Designing an antibody Fv against human PPT2

The target was human lysosomal thioesterase PPT2: SYKPVIVVHGLFDSSYSFRHLLEYINETHPGTVVTVLDLFDGRESLRPLWEQVQGFREAVVPIMAKAPQGVHLICYSQGGLVCRALLSVMDDHNVDSFISLSSPQMGQYGDTDYLKWLFPTSMRSNLYRICYSPWGQEFSICNYWHDPHHDDLYLNASSFLALINGERDHPNATVWRKNFLRVGHLVLIGGPDDGVITPWQSSFFGFYDANETVLEMEEQLVYLRDSFGLKTLLARGAIVRCPMAGISHTAWHSNRTLYETCIEPWLS

The starting Fv, with VH and VL each numbered sequentially, was: VH: QVQLVQSGAEVKKPGSSVKVSCKASGGTFSNYAISWVRQAPGQGLEYLGYIIPEYGTASYNEKFKGRVTITADKSTSTAYMELSSLRSEDTAVYYCARGSKWFDSTPYYMDVWGQGTMVTVSS VL: DVVMTQSPLSLPVTLGQPASISCRSSQSLVHSDGNTYLYWFQQRPGQSPRRLIYKVSNRDSGVPDRFSGSGSGTDFTLKISRVEAEDVGVYYCMQGTYWPPTFGQGTKLEIK

A model of the two together, with the target as the first chain:
Amino acid sequence: SYKPVIVVHGLFDSSYSFRHLLEYINETHPGTVVTVLDLFDGRESLRPLWEQVQGFREAVVPIMAKAPQGVHLICYSQGGLVCRALLSVMDDHNVDSFISLSSPQMGQYGDTDYLKWLFPTSMRSNLYRICYSPWGQEFSICNYWHDPHHDDLYLNASSFLALINGERDHPNATVWRKNFLRVGHLVLIGGPDDGVITPWQSSFFGFYDANETVLEMEEQLVYLRDSFGLKTLLARGAIVRCPMAGISHTAWHSNRTLYETCIEPWLS
Amino acid sequence: QVQLVQSGAEVKKPGSSVKVSCKASGGTFSNYAISWVRQAPGQGLEYLGYIIPEYGTASYNEKFKGRVTITADKSTSTAYMELSSLRSEDTAVYYCARGSKWFDSTPYYMDVWGQGTMVTVSS
Amino acid sequence: DVVMTQSPLSLPVTLGQPASISCRSSQSLVHSDGNTYLYWFQQRPGQSPRRLIYKVSNRDSGVPDRFSGSGSGTDFTLKISRVEAEDVGVYYCMQGTYWPPTFGQGTKLEIK
């Protein structure tokens, strides 16, 4: 039989968004127990990411306990950051495949309608003034805002991303790295036509330098220092990169070719 | 200095399929986008899709989805494009081209082109 | 798909005189990352295409400086300051901002 699959949704999202993904899993892996976690839906997805991590942690514990052979995570967009933090804080997780579906793993530096709705006069060039304040850090989208032109503010103010990346010293860094390294495979999915994740290479742990030139994962300090285990995972052959063109941000979980190419092989 | 060498010209009947090869030599292959473009006689250029041989991930122009299959063999540094259910309007020169690295924002950066493969579809 | 429209489709030019080719897109080519992925290709008679210009105005290595690109948004131009005999061929613009990449119809440059 197949390992259970846990699905974690993104910003302003709900379980209904994954109906096509569920259909694909049922067709190729009949009998698989799939749970789409129905927490922090809609506007609740703006709550601080550490709050969301705690809630999702409570929800996944009984599912993992019933599946001693392991589980898989499919985590979409903002949900991929929630999942990575879960894997760091849980010393007893049994995740085999962590499938990151177009998630801003190294952060976001792009204008979105939701940012303009929340902060109407903002642009990516000035949003650091809001996001790198204690008030701004109460919104999930600011928890992974990463302005490459204000890296000092990011490193000091980020309550979430700088910590889970090991970019700021904290007492749990060694334990979080050890926990994250328990994952069997890290499957990174994204592409140049996403239209929301900026840069789209953030889904592959790439990000801008100060000149807005994208550096790939292997060029990032967090990789070179192995801050949370990326270098170890790559050396182990545990990182799978699955880029695909022509898929917009809202279509990753409803594209059959993407599912068959990038997701299906990892749902043992 | 990378060079792309394609397979020879082909004549096909309607309803059949064709598979064109593109062999890279003298340079890196696996982490670059390998694109396929066609040009009907006296006409312009039309993009078919690309593959990233390192990951085996192919992306297709929707116009050709279901008829085109793009694959690669890393061990031989060769990419393939197969077009099925051929029609007379598929008569064209088919080019492969090396794009940019998969990680660049525009994999369509086709700086090295093969010599082209003429495919003629006639009954 | 983004439609790319070139003008003129045929361009007879006297040797040593300037040439200008226009390319218009059906929508803005400014990507969410702020870049504009507009390219120009040259196809000499009997040859494969060759890239000349990437991201609107950047010349490829080995492309003579008489070639220049300009434009923004939906309107782009390729200029040749002094046409030489070797410039004969068909010129294509291409957009890479939106999947799939699409080409203009081509502009055939001839010496009159």

All structures were predicted, and every binding outcome was computed from them rather than measured.

Trial 1. VH T57I and S59N were predicted to weaken binding greatly and were discarded. The hydroxyls of VH Thr57 and Ser59 had hydrogen-bonded to the target backbone at Pro243 and Ala245, respectively. Isoleucine's side chain cannot make such a bond, a possible cause, but the mutant could not be placed reliably on PPT2.

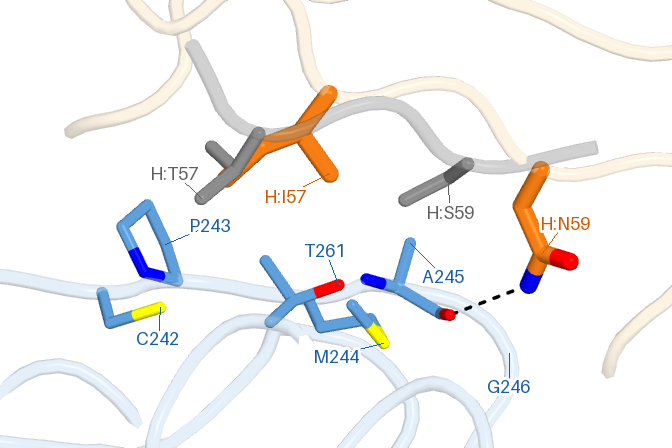
VH T57I and S59N near target Pro243 and Ala245, with old side chains gray, new ones orange and target residues blue. Dashes in these pictures mark polar contacts in a single prediction; the text goes by what most predictions agree on, which may be fewer bonds.

Trial 2. VH A33Y with VL Y98Q was predicted to strengthen binding slightly, and both entered the parent sequence, the best design so far. The larger VH Tyr33 reached target Ala245, whose backbone also gained a hydrogen bond from VH Tyr50. VL Gln98 gave up only a marginal contact with target Asp193. Better enclosure of the small target alanine may have helped.

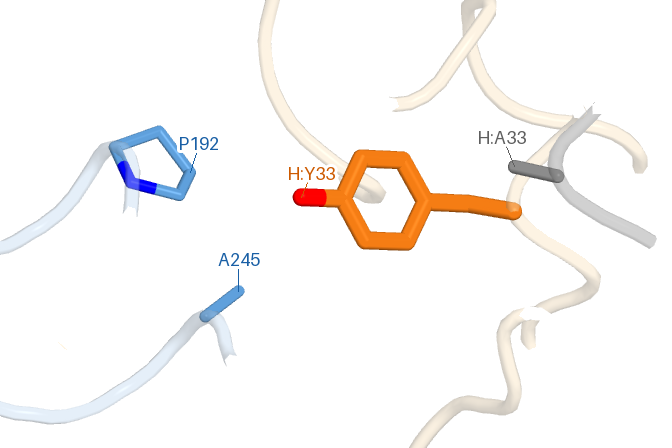
VH A33Y with target Pro192 and Ala245.

Trial 3. VH S59L and F103R, with VL S32H and D33E, left predicted binding about the same and were not kept. VH Arg103 formed a salt bridge with target Glu216, but lost the phenyl ring's packing against Gln201, Val214 and Leu215 and lay near the like-charged target Arg241. VH Leu59 added packing, VL His32 exchanged hydrogen-bond partners, and VL Glu33 made no stable contact. Gains and losses may have cancelled.

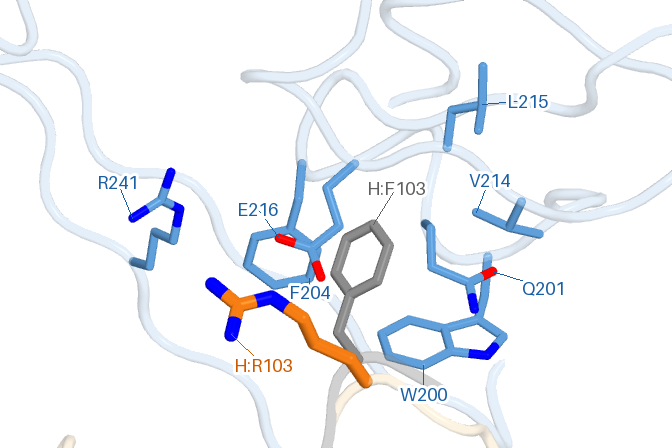
VH F103R with target Gln201, Val214, Leu215, Glu216 and Arg241.

Trial 4. Combining VH S59N with VL H31R, D33S and Q98Y was predicted to strengthen binding slightly, so all four were retained. VL Arg31 kept histidine's hydrogen bond to the target Pro192 backbone and added a salt bridge with Asp193, which VL Tyr98 only brushed. VH Asn59 bonded to the target Ala245 backbone, and the VL Ser33 backbone to target Arg124. Asparagine's acceptance here made VH T57I the likelier culprit in trial 1.

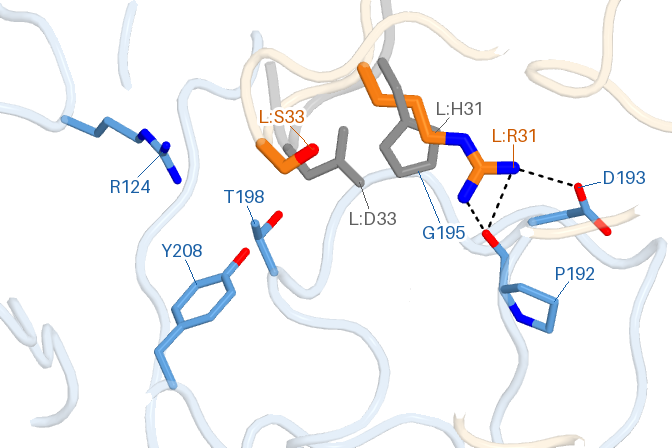
VL D33S and H31R with target Arg124, Pro192 and Asp193.

Trial 5. With VH N31T and VL S32Y, predicted binding hardly moved, and the parent sequence stood. VL Tyr32 traded serine's hydrogen bonds with target Asp111 and Thr198 for one with Asp113 and packing that extended to Lys116, apparently an even exchange. VH position 31 had no steady contact either way.

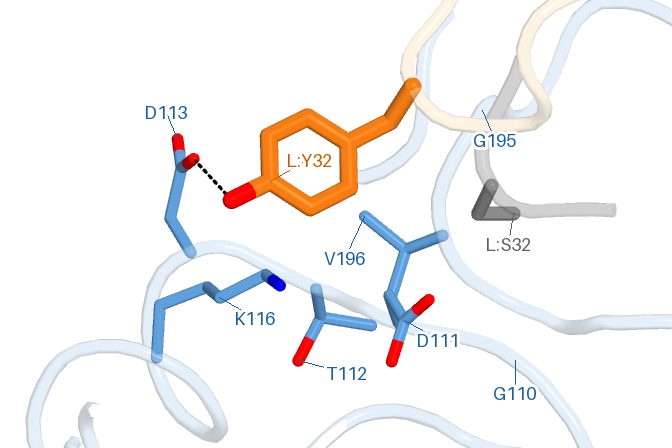
VL S32Y with target Asp111, Thr112, Asp113 and Lys116.

Trial 6. VH W102Q alone was predicted to weaken binding sharply and was rejected. The tryptophan had rested against target Trp200, Phe204, Arg241 and Pro243, whereas the mutant had no dependable binding orientation. The smaller, polar glutamine probably could not replace a broad ring on this largely hydrophobic patch.

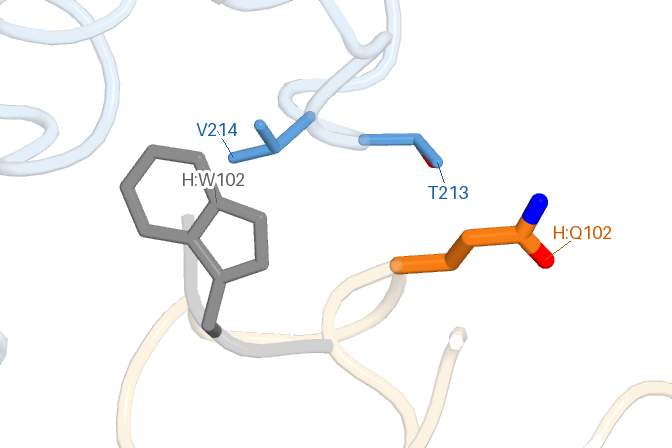
VH W102Q, with the earlier binder overlaid on the new pose, near target Thr213 and Val214.

Trial 7. VH Y109A and M110F, together with VL S33D, were predicted to strengthen binding and were carried forward. Neither VH position contacted PPT2 steadily before or after, and VL Asp33 kept serine's backbone hydrogen bond to target Arg124. A negative charge near that arginine might have helped, but the contacts did not explain the gain.

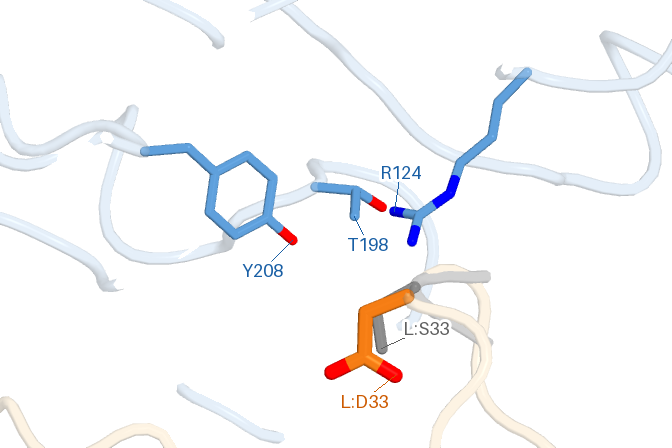
VL S33D with target Arg124, Thr198 and Tyr208.

Trial 8. VH A109G and F110M were predicted to weaken binding slightly and were dropped. Both positions remained without stable target contacts. Glycine may have loosened the CDR-H3 loop, although its effect was not isolated.

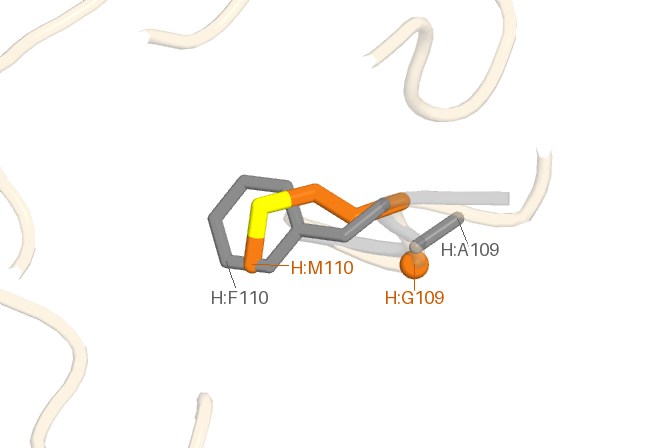
VH A109G and F110M, with no target residue close enough to draw.

Trial 9. For VH A109Y and F110M plus VL T97S, the prediction was essentially unchanged binding, so the parent sequence remained. The VH positions still made no steady contact, and VL Ser97, like threonine, only grazed target Asp193. VL Arg31 lost its salt bridge to that aspartate without evident cost.

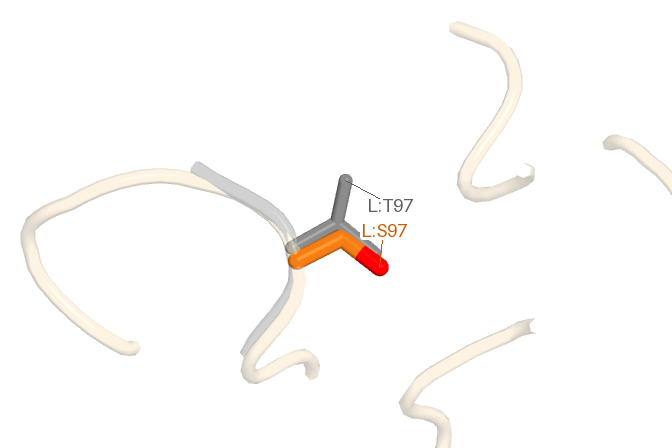
VL T97S, with no target residue in drawing range.

Trial 10. VH A109Y and F110M, now with VL Y98Q, were predicted to leave binding about level and were not adopted. None of these positions engaged PPT2 steadily in either form. Undoing the VH pair had twice cost little, hinting that VL Asp33 contributed in trial 7.

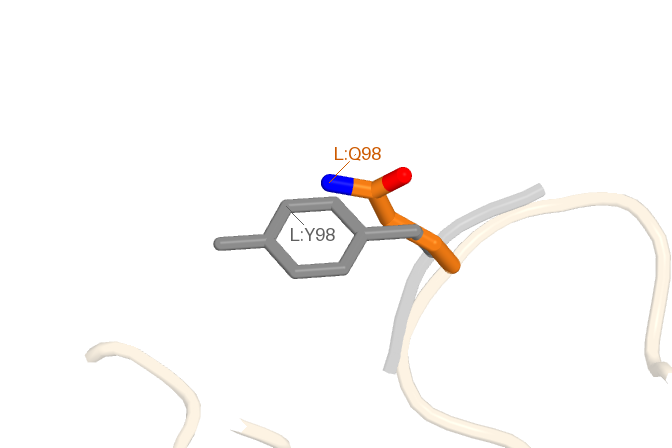
VL Y98Q, with no target residue near enough to show.

Trial 11. VH Y55T, A58M, S105M and P107I were predicted to weaken binding and were set aside. The shorter VH Thr55 still touched target Pro243 but no longer reached Arg241, while VH Met105 lost serine's hydrogen bond to target Gln201. VH Met58 stayed peripheral, and VH Ile107 met target Ala245 where proline had met Pro192. VH Tyr108 also lost its bond to target Asp193, and VH Trp102 its contact with target Trp200, so several losses probably added up.

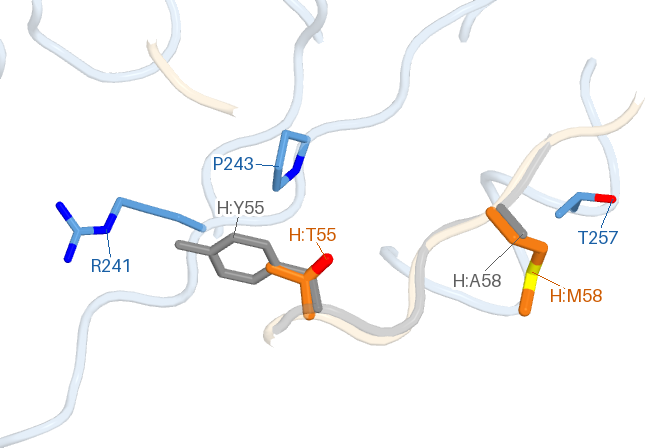
VH Y55T and A58M with target Arg241, Pro243 and Thr257.

Trial 12. Together, VH T57W, W102T and D104Q were predicted to weaken binding greatly, and none was kept. Of tryptophan's partners, VH Thr102 retained only target Pro243. VH Trp57 packed against that proline but lacked threonine's hydrogen bond to its backbone. VH Phe103 took up contacts with target Trp200, Phe204 and Arg241, and VH Gln104 bonded to target Glu216, evidently without compensating.

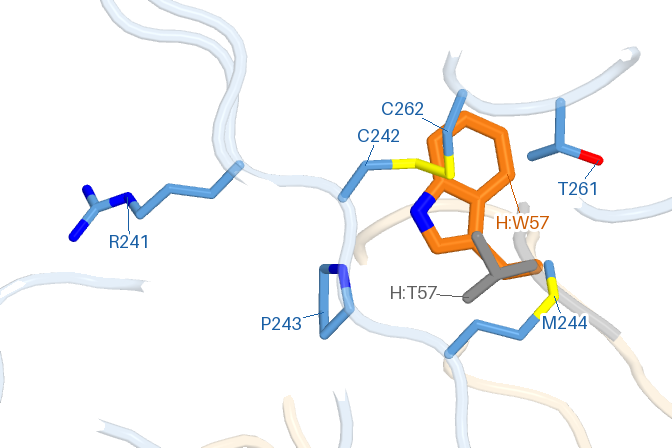
VH T57W with target Cys242, Pro243, Met244 and Thr261.

Trial 13. VH G99T, K101R, T106L and V112I were predicted to strengthen binding slightly and joined the parent sequence. VH Arg101 formed a salt bridge with target Glu216 that lysine had not, perhaps through its longer reach. The other three made no stable contact, though they could have shaped the loop.

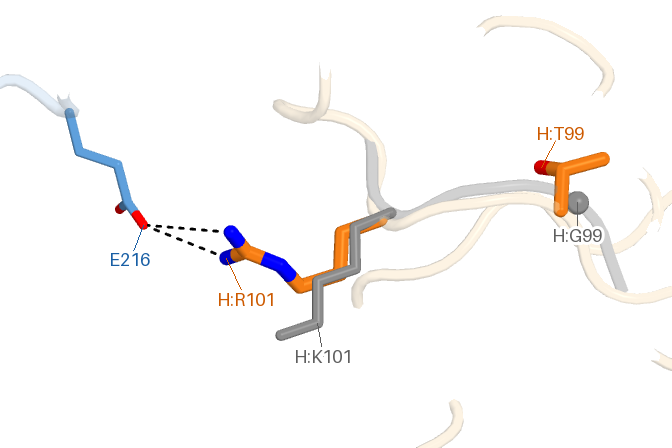
VH K101R and G99T with target Glu216.

Trial 14. VL S32L made little difference to predicted binding and was passed over. Leucine lost the hydrogen bonds with target Asp111 and Thr198 and leaned on Thr112 instead. As with tyrosine, packing seemed able to stand in for serine's polar contacts.

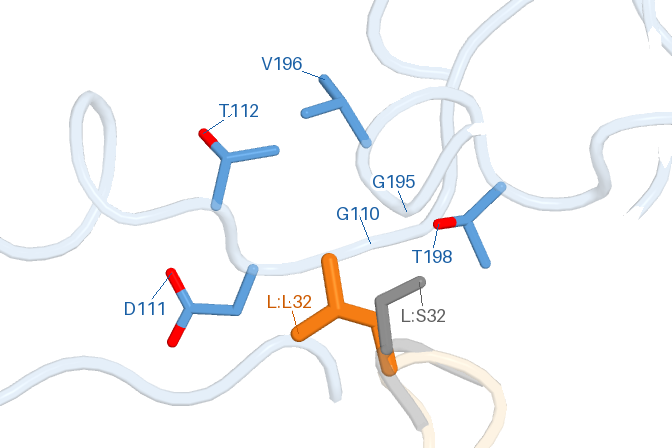
VL S32L with target Asp111, Thr112 and Thr198.

Trial 15. VL D33E was predicted neither to strengthen nor to weaken binding appreciably, and the parent sequence stayed. Glutamate preserved the negative charge and the backbone hydrogen bond to target Arg124. The salt bridge from VH Arg101 to target Glu216 disappeared, casting doubt on it as the sole explanation for trial 13.

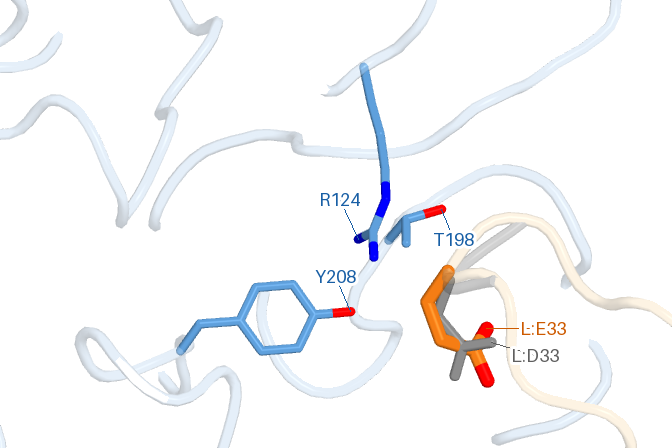
VL D33E with target Arg124, Thr198 and Tyr208.

The best design came from trial 13. It had a confidently modelled interface and was predicted to bind far more strongly than the starting Fv. It carried VH A33Y, S59N, G99T, K101R, T106L, Y109A, M110F and V112I, plus VL H31R.

Its sequence was: VH: QVQLVQSGAEVKKPGSSVKVSCKASGGTFSNYYISWVRQAPGQGLEYLGYIIPEYGTANYNEKFKGRVTITADKSTSTAYMELSSLRSEDTAVYYCARTSRWFDSLPYAFDIWGQGTMVTVSS VL: DVVMTQSPLSLPVTLGQPASISCRSSQSLVRSDGNTYLYWFQQRPGQSPRRLIYKVSNRDSGVPDRFSGSGSGTDFTLKISRVEAEDVGVYYCMQGTYWPPTFGQGTKLEIK

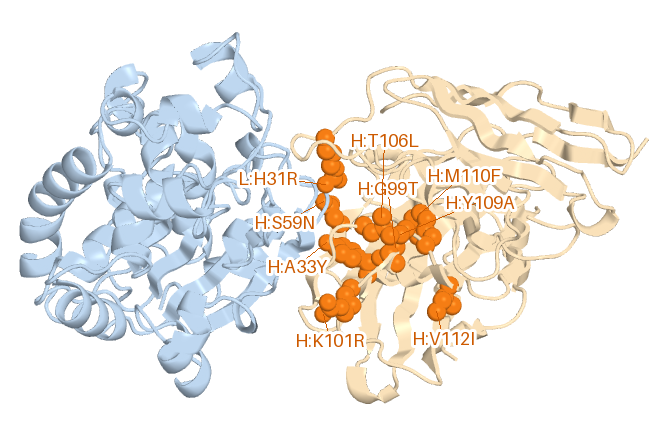
The final complex, with PPT2 pale blue, the Fv pale orange and side chains that differ from the start as orange spheres.

Most clearly, the predictions favored a large aromatic side chain at VH position 102, where tryptophan covered target Trp200, Phe204, Arg241 and Pro243. Beside it, VH Phe103 lay along target Val214 to Glu216. The target stretch from Pro243 to Ala245 appeared to suit compact hydrogen-bonding residues for its backbone, VH Thr57 and Asn59, surrounded by packing from VH Tyr33, Tyr50, Ile52 and Tyr55.

Around this core, the favored design had hydrogen bonds from VH Ser105 and Tyr108 to target Gln201 and Asp193. It also matched charges, with VL Arg31 near target Asp193, VH Arg101 near target Glu216 and an acidic VL residue 33 near target Arg124, although neither Fv arginine's salt bridge seemed essential. VL position 32 tolerated small, aromatic and aliphatic side chains. The predictions argued against smaller polar replacements for VH Trp102 and, less certainly because mutations came in groups, against hydrophobic replacements for VH Thr57 or Ser105, a shorter residue for VH Tyr55, and glycine at VH position 109.